Student: The target is the putative HNH nuclease YajD: MLEHTAEAKKFYKSRAWQKCRATYIQSVFGLCERCSEPGKIVHHKKYINAQNVNDPYITLNHDNLELLCQDCHNKEHFEKYSPLREGFKFDDKGNLVEV

The starting antibody Fv is: VH: QVQLVQSGAEVKKPGASVKVSCKASGYTIATKFMNWMRQAPGQGLEWMGWILPLFDLITYADKFQGRVTFTLDTSISTAYMELSRLRSDDTAVYYCARPDNGPLVLAYWGQGTLVTVSS VL: DVVMTQSPLSLPVTLGQPASISCRSSQSLLDSDGDQDLHWYLQKPGQSPQLLIYLASNRLSGVPDRFSGSGSGTDFTLKISRVEAEDVGVYYCMQNLGSRFTFGQGTKLEIK

Predicted starting complex, target first:
Amino acid sequence: MLEHTAEAKKFYKSRAWQKCRATYIQSVFGLCERCSEPGKIVHHKKYINAQNVNDPYITLNHDNLELLCQDCHNKEHFEKYSPLREGFKFDDKGNLVEV
Amino acid sequence: QVQLVQSGAEVKKPGASVKVSCKASGYTIATKFMNWMRQAPGQGLEWMGWILPLFDLITYADKFQGRVTFTLDTSISTAYMELSRLRSDDTAVYYCARPDNGPLVLAYWGQGTLVTVSS
Amino acid sequence: DVVMTQSPLSLPVTLGQPASISCRSSQSLLDSDGDQDLHWYLQKPGQSPQLLIYLASNRLSGVPDRFSGSGSGTDFTLKISRVEAEDVGVYYCMQNLGSRFTFGQGTKLEIK
């Protein structure tokens, strides 16, 4: 999940992150790890925040990364924030709709 | 399958150094963190630190700072832990371990290397 | 560093009876994602530690369902509903909040 702090934005622009991301994408053959469609987003499983952005065990660790296509990333984001609890569900096309 | 195979037991005198190897297979060592732990006889586990080879990033636990060095040779997929100025209370089984996905816990462990420091 | 305190340190148990091990941390292990960064290991005699429970309550694949973990914040418990001979060893809790790992002192489980 992306973080919106100034520290997180600086991290995502860093050369270390770009190299880490590129080597990770290559290691999973550029494929979404959930559905095998072309991957688009490398996200951190344990999220980046101002407290951990300088901890490479969190930020630069391939074991903390997953490559997802846009659709799988959208589903992961909305399921994590409990869309059913807020009266929403995913339709057959992966769009969030009100229940 | 991930496997970590460590070097054999060693006997050292006080003041010497020891270098324990940990050969990795089943994954690419350069992009994964390697952790080192030790366990003195009859005692609990003690974390010594980790290394991330890709960026030569290293963290040592405060207790070992100044005496321990982590290195690696990616060409033979082998990590090394060197502990210098050995004392008798450094007698322990030394382990390498790496995290698994998700929770970043130490899921894959080497078999351990007994280092005995005696006069 | 986060201090992990286990009790009891020695736990003799009759085969088939339940066992309970407590782990307390010096600070909350709740991370920013809502996970409890507390894990349980078993070190059988002569072996390397092996992971049993991760994120307080999740059994690793292949771990028998007689093992269960619970707790939150600073107080955590590992339970074995019915102790078997193969459960002998030393149990450790471990935290990885902030990526500088610390272990509890260990609880030695023995069959009486």
């Amino acid at each position: 999940m992306l973080e919106h702090t100034a520290e997180a934005k600086k991290f995502y622009k860093s050369r270390a992150w770009q190299k880490c991301r590129a080597t990770y994408i290559q290691s999973v053959f550029g494929l979404c790890e959930r559905c095998s469609e072309p991957g688009k987003i490398v996200h951190h499983k344990k999220y980046i925040n101002a407290q951990n952005v300088n901890d490479p065990y969190i930020t630069l660790n391939h074991d903390n990364l997953e490559l997802l296509c846009q659709d799988c990333h959208n589903k992961e984001h909305f399921e994590k924030y409990s869309p059913l609890r807020e009266g929403f569900k995913f339709d057959d096309k992966g769009n969030l709709v009100e229940v | 399958q991930v496997q970590l195979v460590q070097s054999g037991a060693e006997v050292k005198k006080p003041g010497a150094s020891v270098k324990v190897s940990c050969k990795a297979s089943g994954y690419t060592i350069a992009t994964k963190f390697m952790n080192w732990m030790r366990q003195a006889p009859g005692q609990g586990l003690e974390w010594m630190g980790w290394i991330l080879p890709l960026f030569d990033l290293i963290t040592y636990a405060d207790k070992f700072q100044g005496r321990v060095t982590f290195t690696l040779d990616t060409s033979i997929s082998t990590a090394y832990m060197e502990l210098s100025r050995l004392r008798s209370d450094d007698t322990a089984v030394y382990y390498c371990a790496r995290p698994d996905n998700g929770p970043l816990v130490l899921a894959y462990w080497g078999q351990g290397t007994l280092v005995t420091v005696s006069s | 560093d986060v201090v992990m305190t286990q009790s009891p340190l020695s736990l003799p148990v009759t085969l088939g009876q339940p066992a309970s091990i407590s782990c307390r941390s010096s600070q909350s292990l709740l991370d920013s994602d809502g996970d409890q960064d507390l894990h349980w290991y078993l070190q059988k005699p002569g072996q390397s530690p092996q992971l049993l429970i991760y994120l307080a309550s999740n059994r690793l694949s292949g771990v028998p369902d007689r093992f269960s973990g619970s707790g939150s914040g600073t107080d955590f418990t590992l339970k074995i509903s019915r102790v078997e001979a193969e459960d002998v060893g030393v149990y450790y809790c471990m935290q990885n909040l902030g990526s500088r790992f610390t272990f509890g002192q260990g609880t030695k489980l023995e069959i009486k």

All structures and mutation effects here come from computational prediction, not from measurement.

With each chain numbered sequentially, what does VH T31N do?

Tutor: Predicted affinity is essentially unchanged, so the starting design remains the running best. Threonine and asparagine at this CDR-H1 position both rest against target H62, which suggests that either small polar side chain will serve.

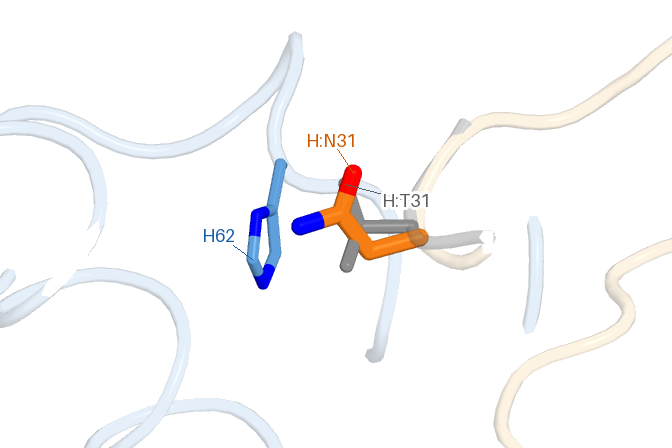
VH T31N beside target H62, with the old side chain gray, the new one orange and the target blue. Throughout, dashed lines are the polar contacts of just the one model drawn; the discussion ignores those that don't recur across predictions.

Student: What about VH L57R, in CDR-H2?

Tutor: It scores below the running best. Leucine lies against target P56, a nonpolar pairing that a long, charged side chain may reproduce poorly. That is an inference, since this candidate cannot be placed reliably on the target.

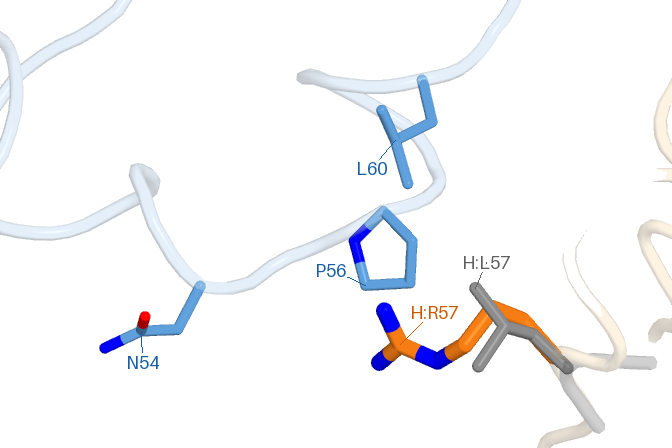
VH L57R laid onto the earlier design's pose, near target N54, P56 and L60.

Student: And VH W50L, in the same loop?

Tutor: That is expected to hurt. Tryptophan covers target P56 and Y57 with its broad ring system. The candidate's pose is uncertain, but leucine probably offers too little surface to do the same job.

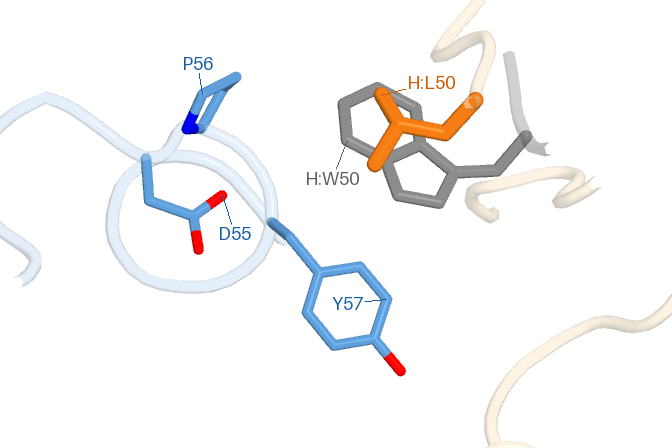
VH W50L with target D55, P56 and Y57.

Student: How does VL S99T fare?

Tutor: Predicted affinity is lower. This CDR-L3 serine hydrogen-bonds to target D55 and sits against Y57. Threonine keeps a hydroxyl, so its extra methyl group may be crowding the site, though there is no dependable structure to confirm that.

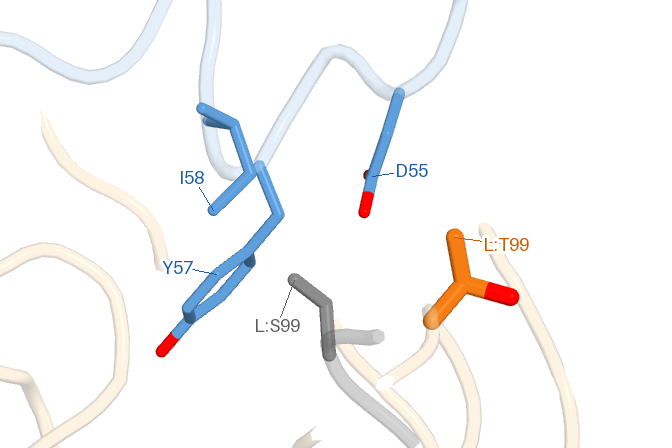
VL S99T with target D55, Y57 and I58.

Student: What happens with VH R98L?

Tutor: It is predicted to be deleterious. The arginine, at the base of CDR-H3, forms a salt bridge with target D63. The candidate's binding geometry is unresolved, but leucine has no charge to offer, which is a plausible cause.

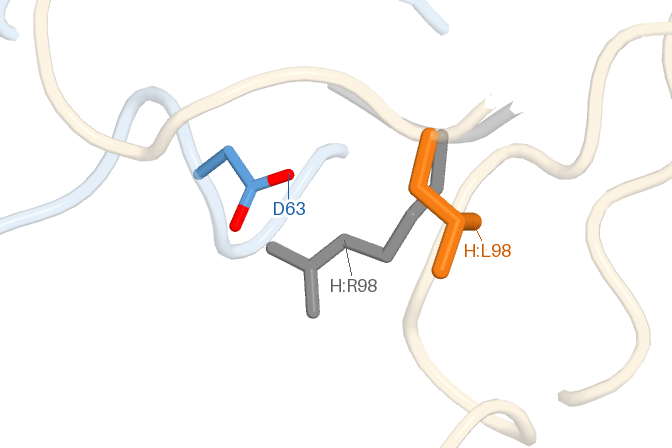
VH R98L with target D63.

Student: Suppose VH W50L, L54F and L57N are combined.

Tutor: The candidate scores below the running best. In the starting CDR-H2, VH W50 meets target P56 and Y57, VH L54 meets target K19, and VH L57 meets target P56. No trustworthy pose shows what replaces those contacts. VH W50L is unfavorable alone and may be enough to explain the drop; the other mutations cannot be judged separately.

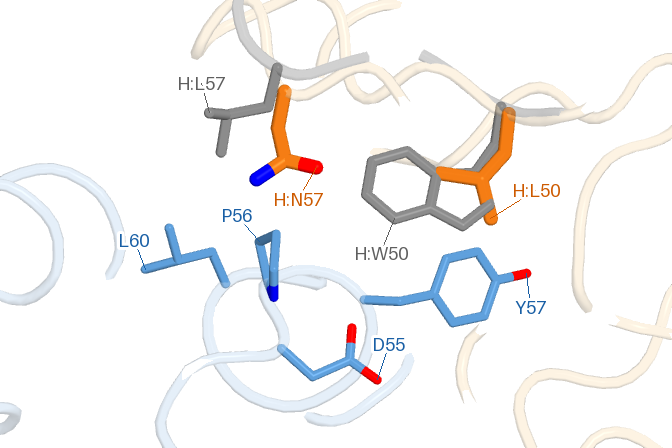
VH L57N and W50L laid onto the earlier design's pose, near target D55, P56, Y57 and L60.

Student: What about VL D35E, D37E and S99G together?

Tutor: They are predicted to be neutral as a set and are not kept. VL position 35 has no consistent target contact with either acid, and VL E37 preserves the salt bridge to target K46. Glycine gives up the serine's hydrogen bond and only grazes target D55 and Y57, while VH P99 gains contact with Y57. So the hydroxyl seems dispensable here, although opposing effects could be cancelling.

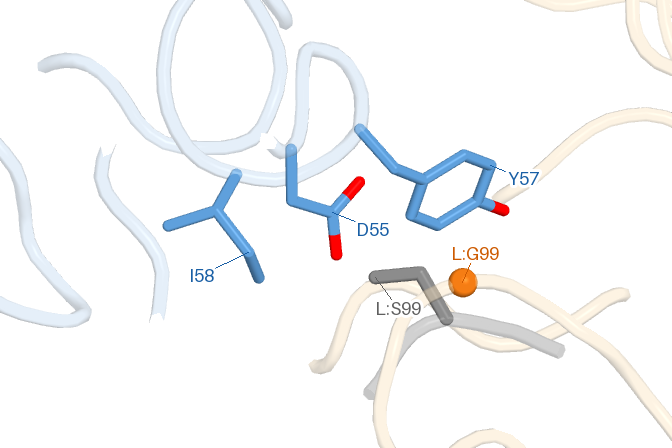
VL S99G with target D55, Y57 and I58.

Student: And VL S99L alone?

Tutor: Leucine is expected to hurt. Its side chain cannot hydrogen-bond to target D55, and the prediction settles on no clear pose. Since threonine also fares poorly while glycine is tolerated in combination, limited room is a likelier explanation than the missing bond alone.

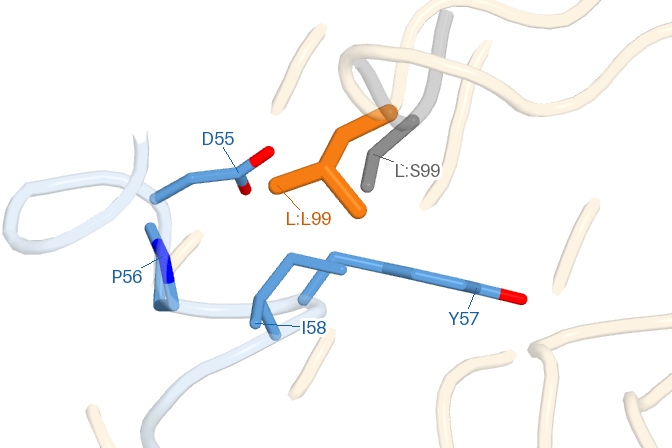
VL S99L laid onto the earlier design's pose, near target D55, P56, Y57 and I58.

Student: What does the neighboring mutation VL G98R do?

Tutor: Predicted affinity is higher, and this candidate becomes the running best. Both glycine and arginine make only glancing contact with target D55, so the contacts do not explain the gain.

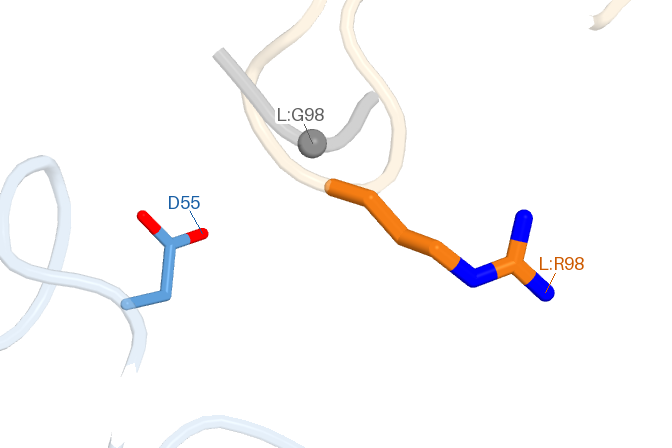
VL G98R with target D55.

Student: On that background, what about VL D33N?

Tutor: The modelled interface improves, and the mutation is carried forward. In CDR-L1, aspartate leans on target K46 and hydrogen-bonds to the Y47 backbone. Asparagine bonds to the backbones of both K45 and Y47 and lies against K46 and Y47. Its amide can donate as well as accept hydrogen bonds, which may suit this target loop.

Nearby, VL D31 gains packing against target K46, and VL S32 shifts from target N49 to Y47. VH N101 loses a hydrogen bond to target K45, and VL S99 its packing against target Y57.

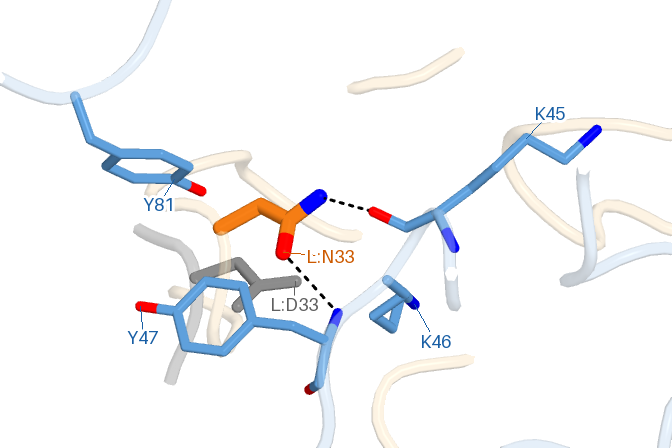
VL D33N with target K45, K46, Y47 and Y81.

Student: How does VH L104F, in CDR-H3, compare?

Tutor: It scores below the running best. Leucine touches target Y57, D63 and N64. Phenylalanine keeps those, reaches K46 and I58, and adds a backbone hydrogen bond to Y57, with further packing appearing elsewhere. However, target D63 loses both its salt bridge with VH R98 and its backbone hydrogen bond with VH G102. The larger ring seems to disturb polar anchors worth more than the added contacts.

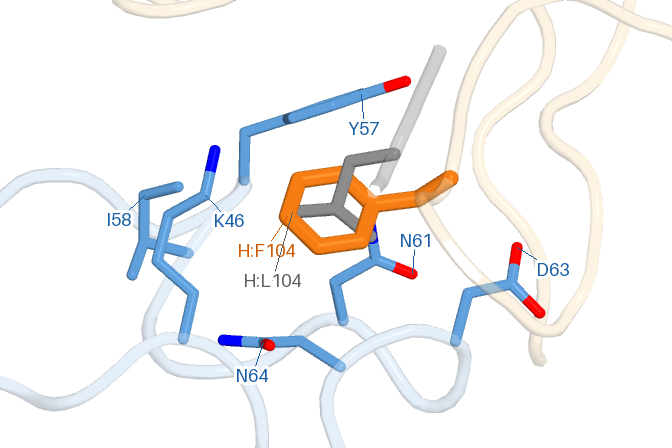
VH L104F with target K46, Y57, I58, N61, D63 and N64.

Student: And VH K32H, in CDR-H1?

Tutor: It is expected to help, and it joins the running best. Lysine forms a salt bridge with target D63, whereas histidine settles against target H62. Meanwhile VH N35 gains a hydrogen bond to target Y57, VH P99 meets target D63, and VL S32 moves its hydrogen bond from target Y47 to N49. Packing is lost between VH W50 and target P56, and between VL D31 and target K46. With VH R98 already paired to D63, the lysine's charge may be expendable.

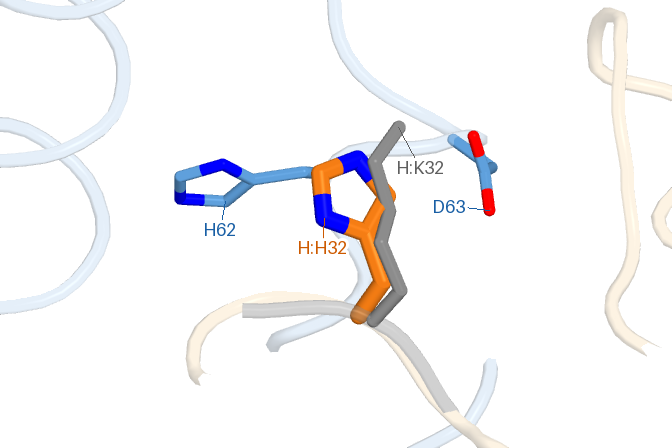
VH K32H with target H62 and D63.

Student: What does VH R98Y do now?

Tutor: The modelled interface deteriorates. Tyrosine only brushes target D63, and the salt bridge is gone. Together with the leucine candidate, this suggests that the position needs a positive charge and that bulk is no substitute.

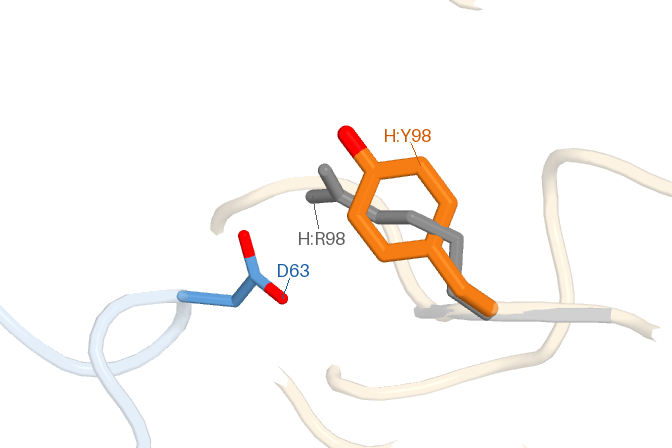
VH R98Y with target D63.

Student: What about VH D100R and N101K with VL D37L?

Tutor: This candidate scores above the running best and replaces it. VH N101 has only faint contact with target K45 and D63, but lysine there forms a salt bridge with target E33, hydrogen-bonds to Y24 and the L65 backbone, and lies along D63. VH position 100 hardly meets target D63 before or after, and VL D37L gives up a salt bridge to target K46. The lysine's reach and charge offer an appealing explanation, but no candidate isolates it, so the credit belongs to the set.

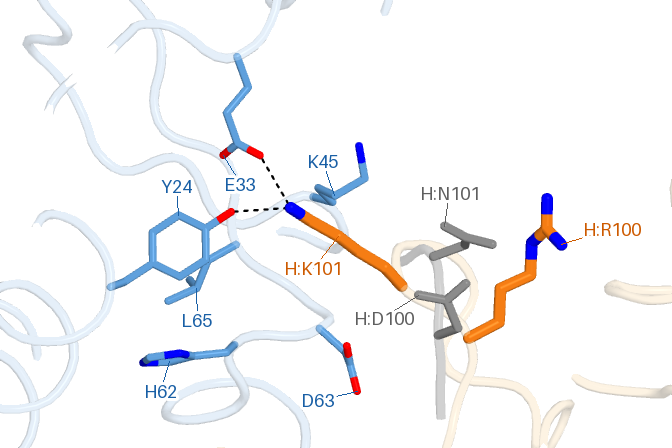
VH N101K and D100R with target Y24, E33, K45, H62, D63 and L65.

Student: And VH H32Y and F55H with VL S99G?

Tutor: Predicted affinity is lower, so the running best stands. VH Y32 touches target D63 as well as H62. VH H55 keeps the phenylalanine's target partners, A16, K19, C20 and L60, but a more polar ring may suit that largely nonpolar patch less well. VL G99 loses the hydrogen bond to target D55 and most contact with Y57. VH N35 also loses its bond to target Y57, although VH W50 and L54 gain contacts. No single mutation can be assigned the blame.

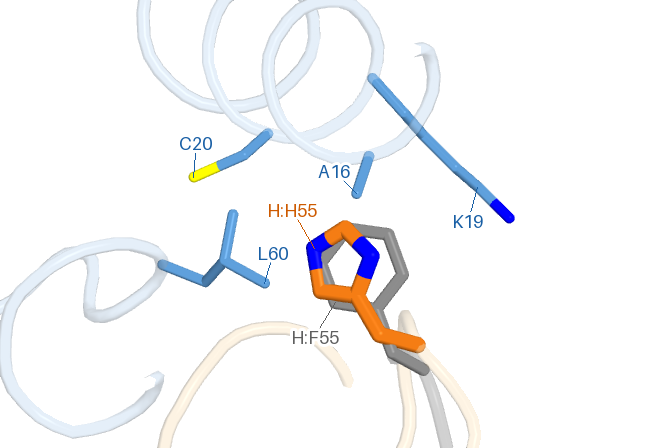
VH F55H with target A16, K19, C20 and L60.

Student: Which design is best overall?

Tutor: It carries VH K32H, D100R and N101K with VL D33N, D37L and G98R. It scores far above the start, and its interface is predicted with confidence.

Its sequence is: VH: QVQLVQSGAEVKKPGASVKVSCKASGYTIATHFMNWMRQAPGQGLEWMGWILPLFDLITYADKFQGRVTFTLDTSISTAYMELSRLRSDDTAVYYCARPRKGPLVLAYWGQGTLVTVSS VL: DVVMTQSPLSLPVTLGQPASISCRSSQSLLDSNGDQLLHWYLQKPGQSPQLLIYLASNRLSGVPDRFSGSGSGTDFTLKISRVEAEDVGVYYCMQNLRSRFTFGQGTKLEIK

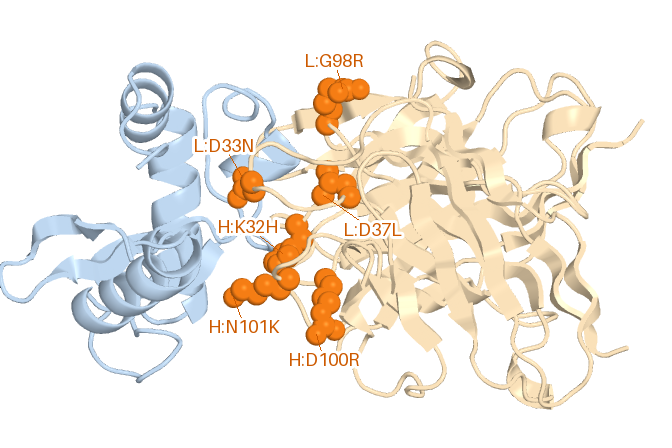
The whole final complex, with the target pale blue, the binder pale orange and side chains that differ from the start as orange spheres.

Student: So what does this target want from a binder?

Tutor: The predictions favor aromatic and nonpolar side chains against its helices: VH F33, W50 and L57 and VL F101 around target P56 and Y57, VH L54 against target K19, and VH F55 on the patch of target A16, K19, C20 and L60.

On the target's loops they favor well-placed polar groups. Target D63 is held by the charge of VH R98 and the backbone of VH G102, with a moderately sized leucine at VH 104 alongside and VH H32 against target H62. VH K101, favored as part of a set, reaches target E33 and Y24. Target K46 pairs with the acidic VL D31 and D35, while the neutral amide of VL N33 meets the target Y47 backbone. VL 99 is best kept small, and arginine is preferred to glycine at VL 98 for reasons that remain unclear.

They disfavor removing the charge at VH 98, replacing VH W50 with leucine, putting arginine at VH 57, enlarging VL 99, and adding bulk at VH 104 at the expense of the bonds to target D63.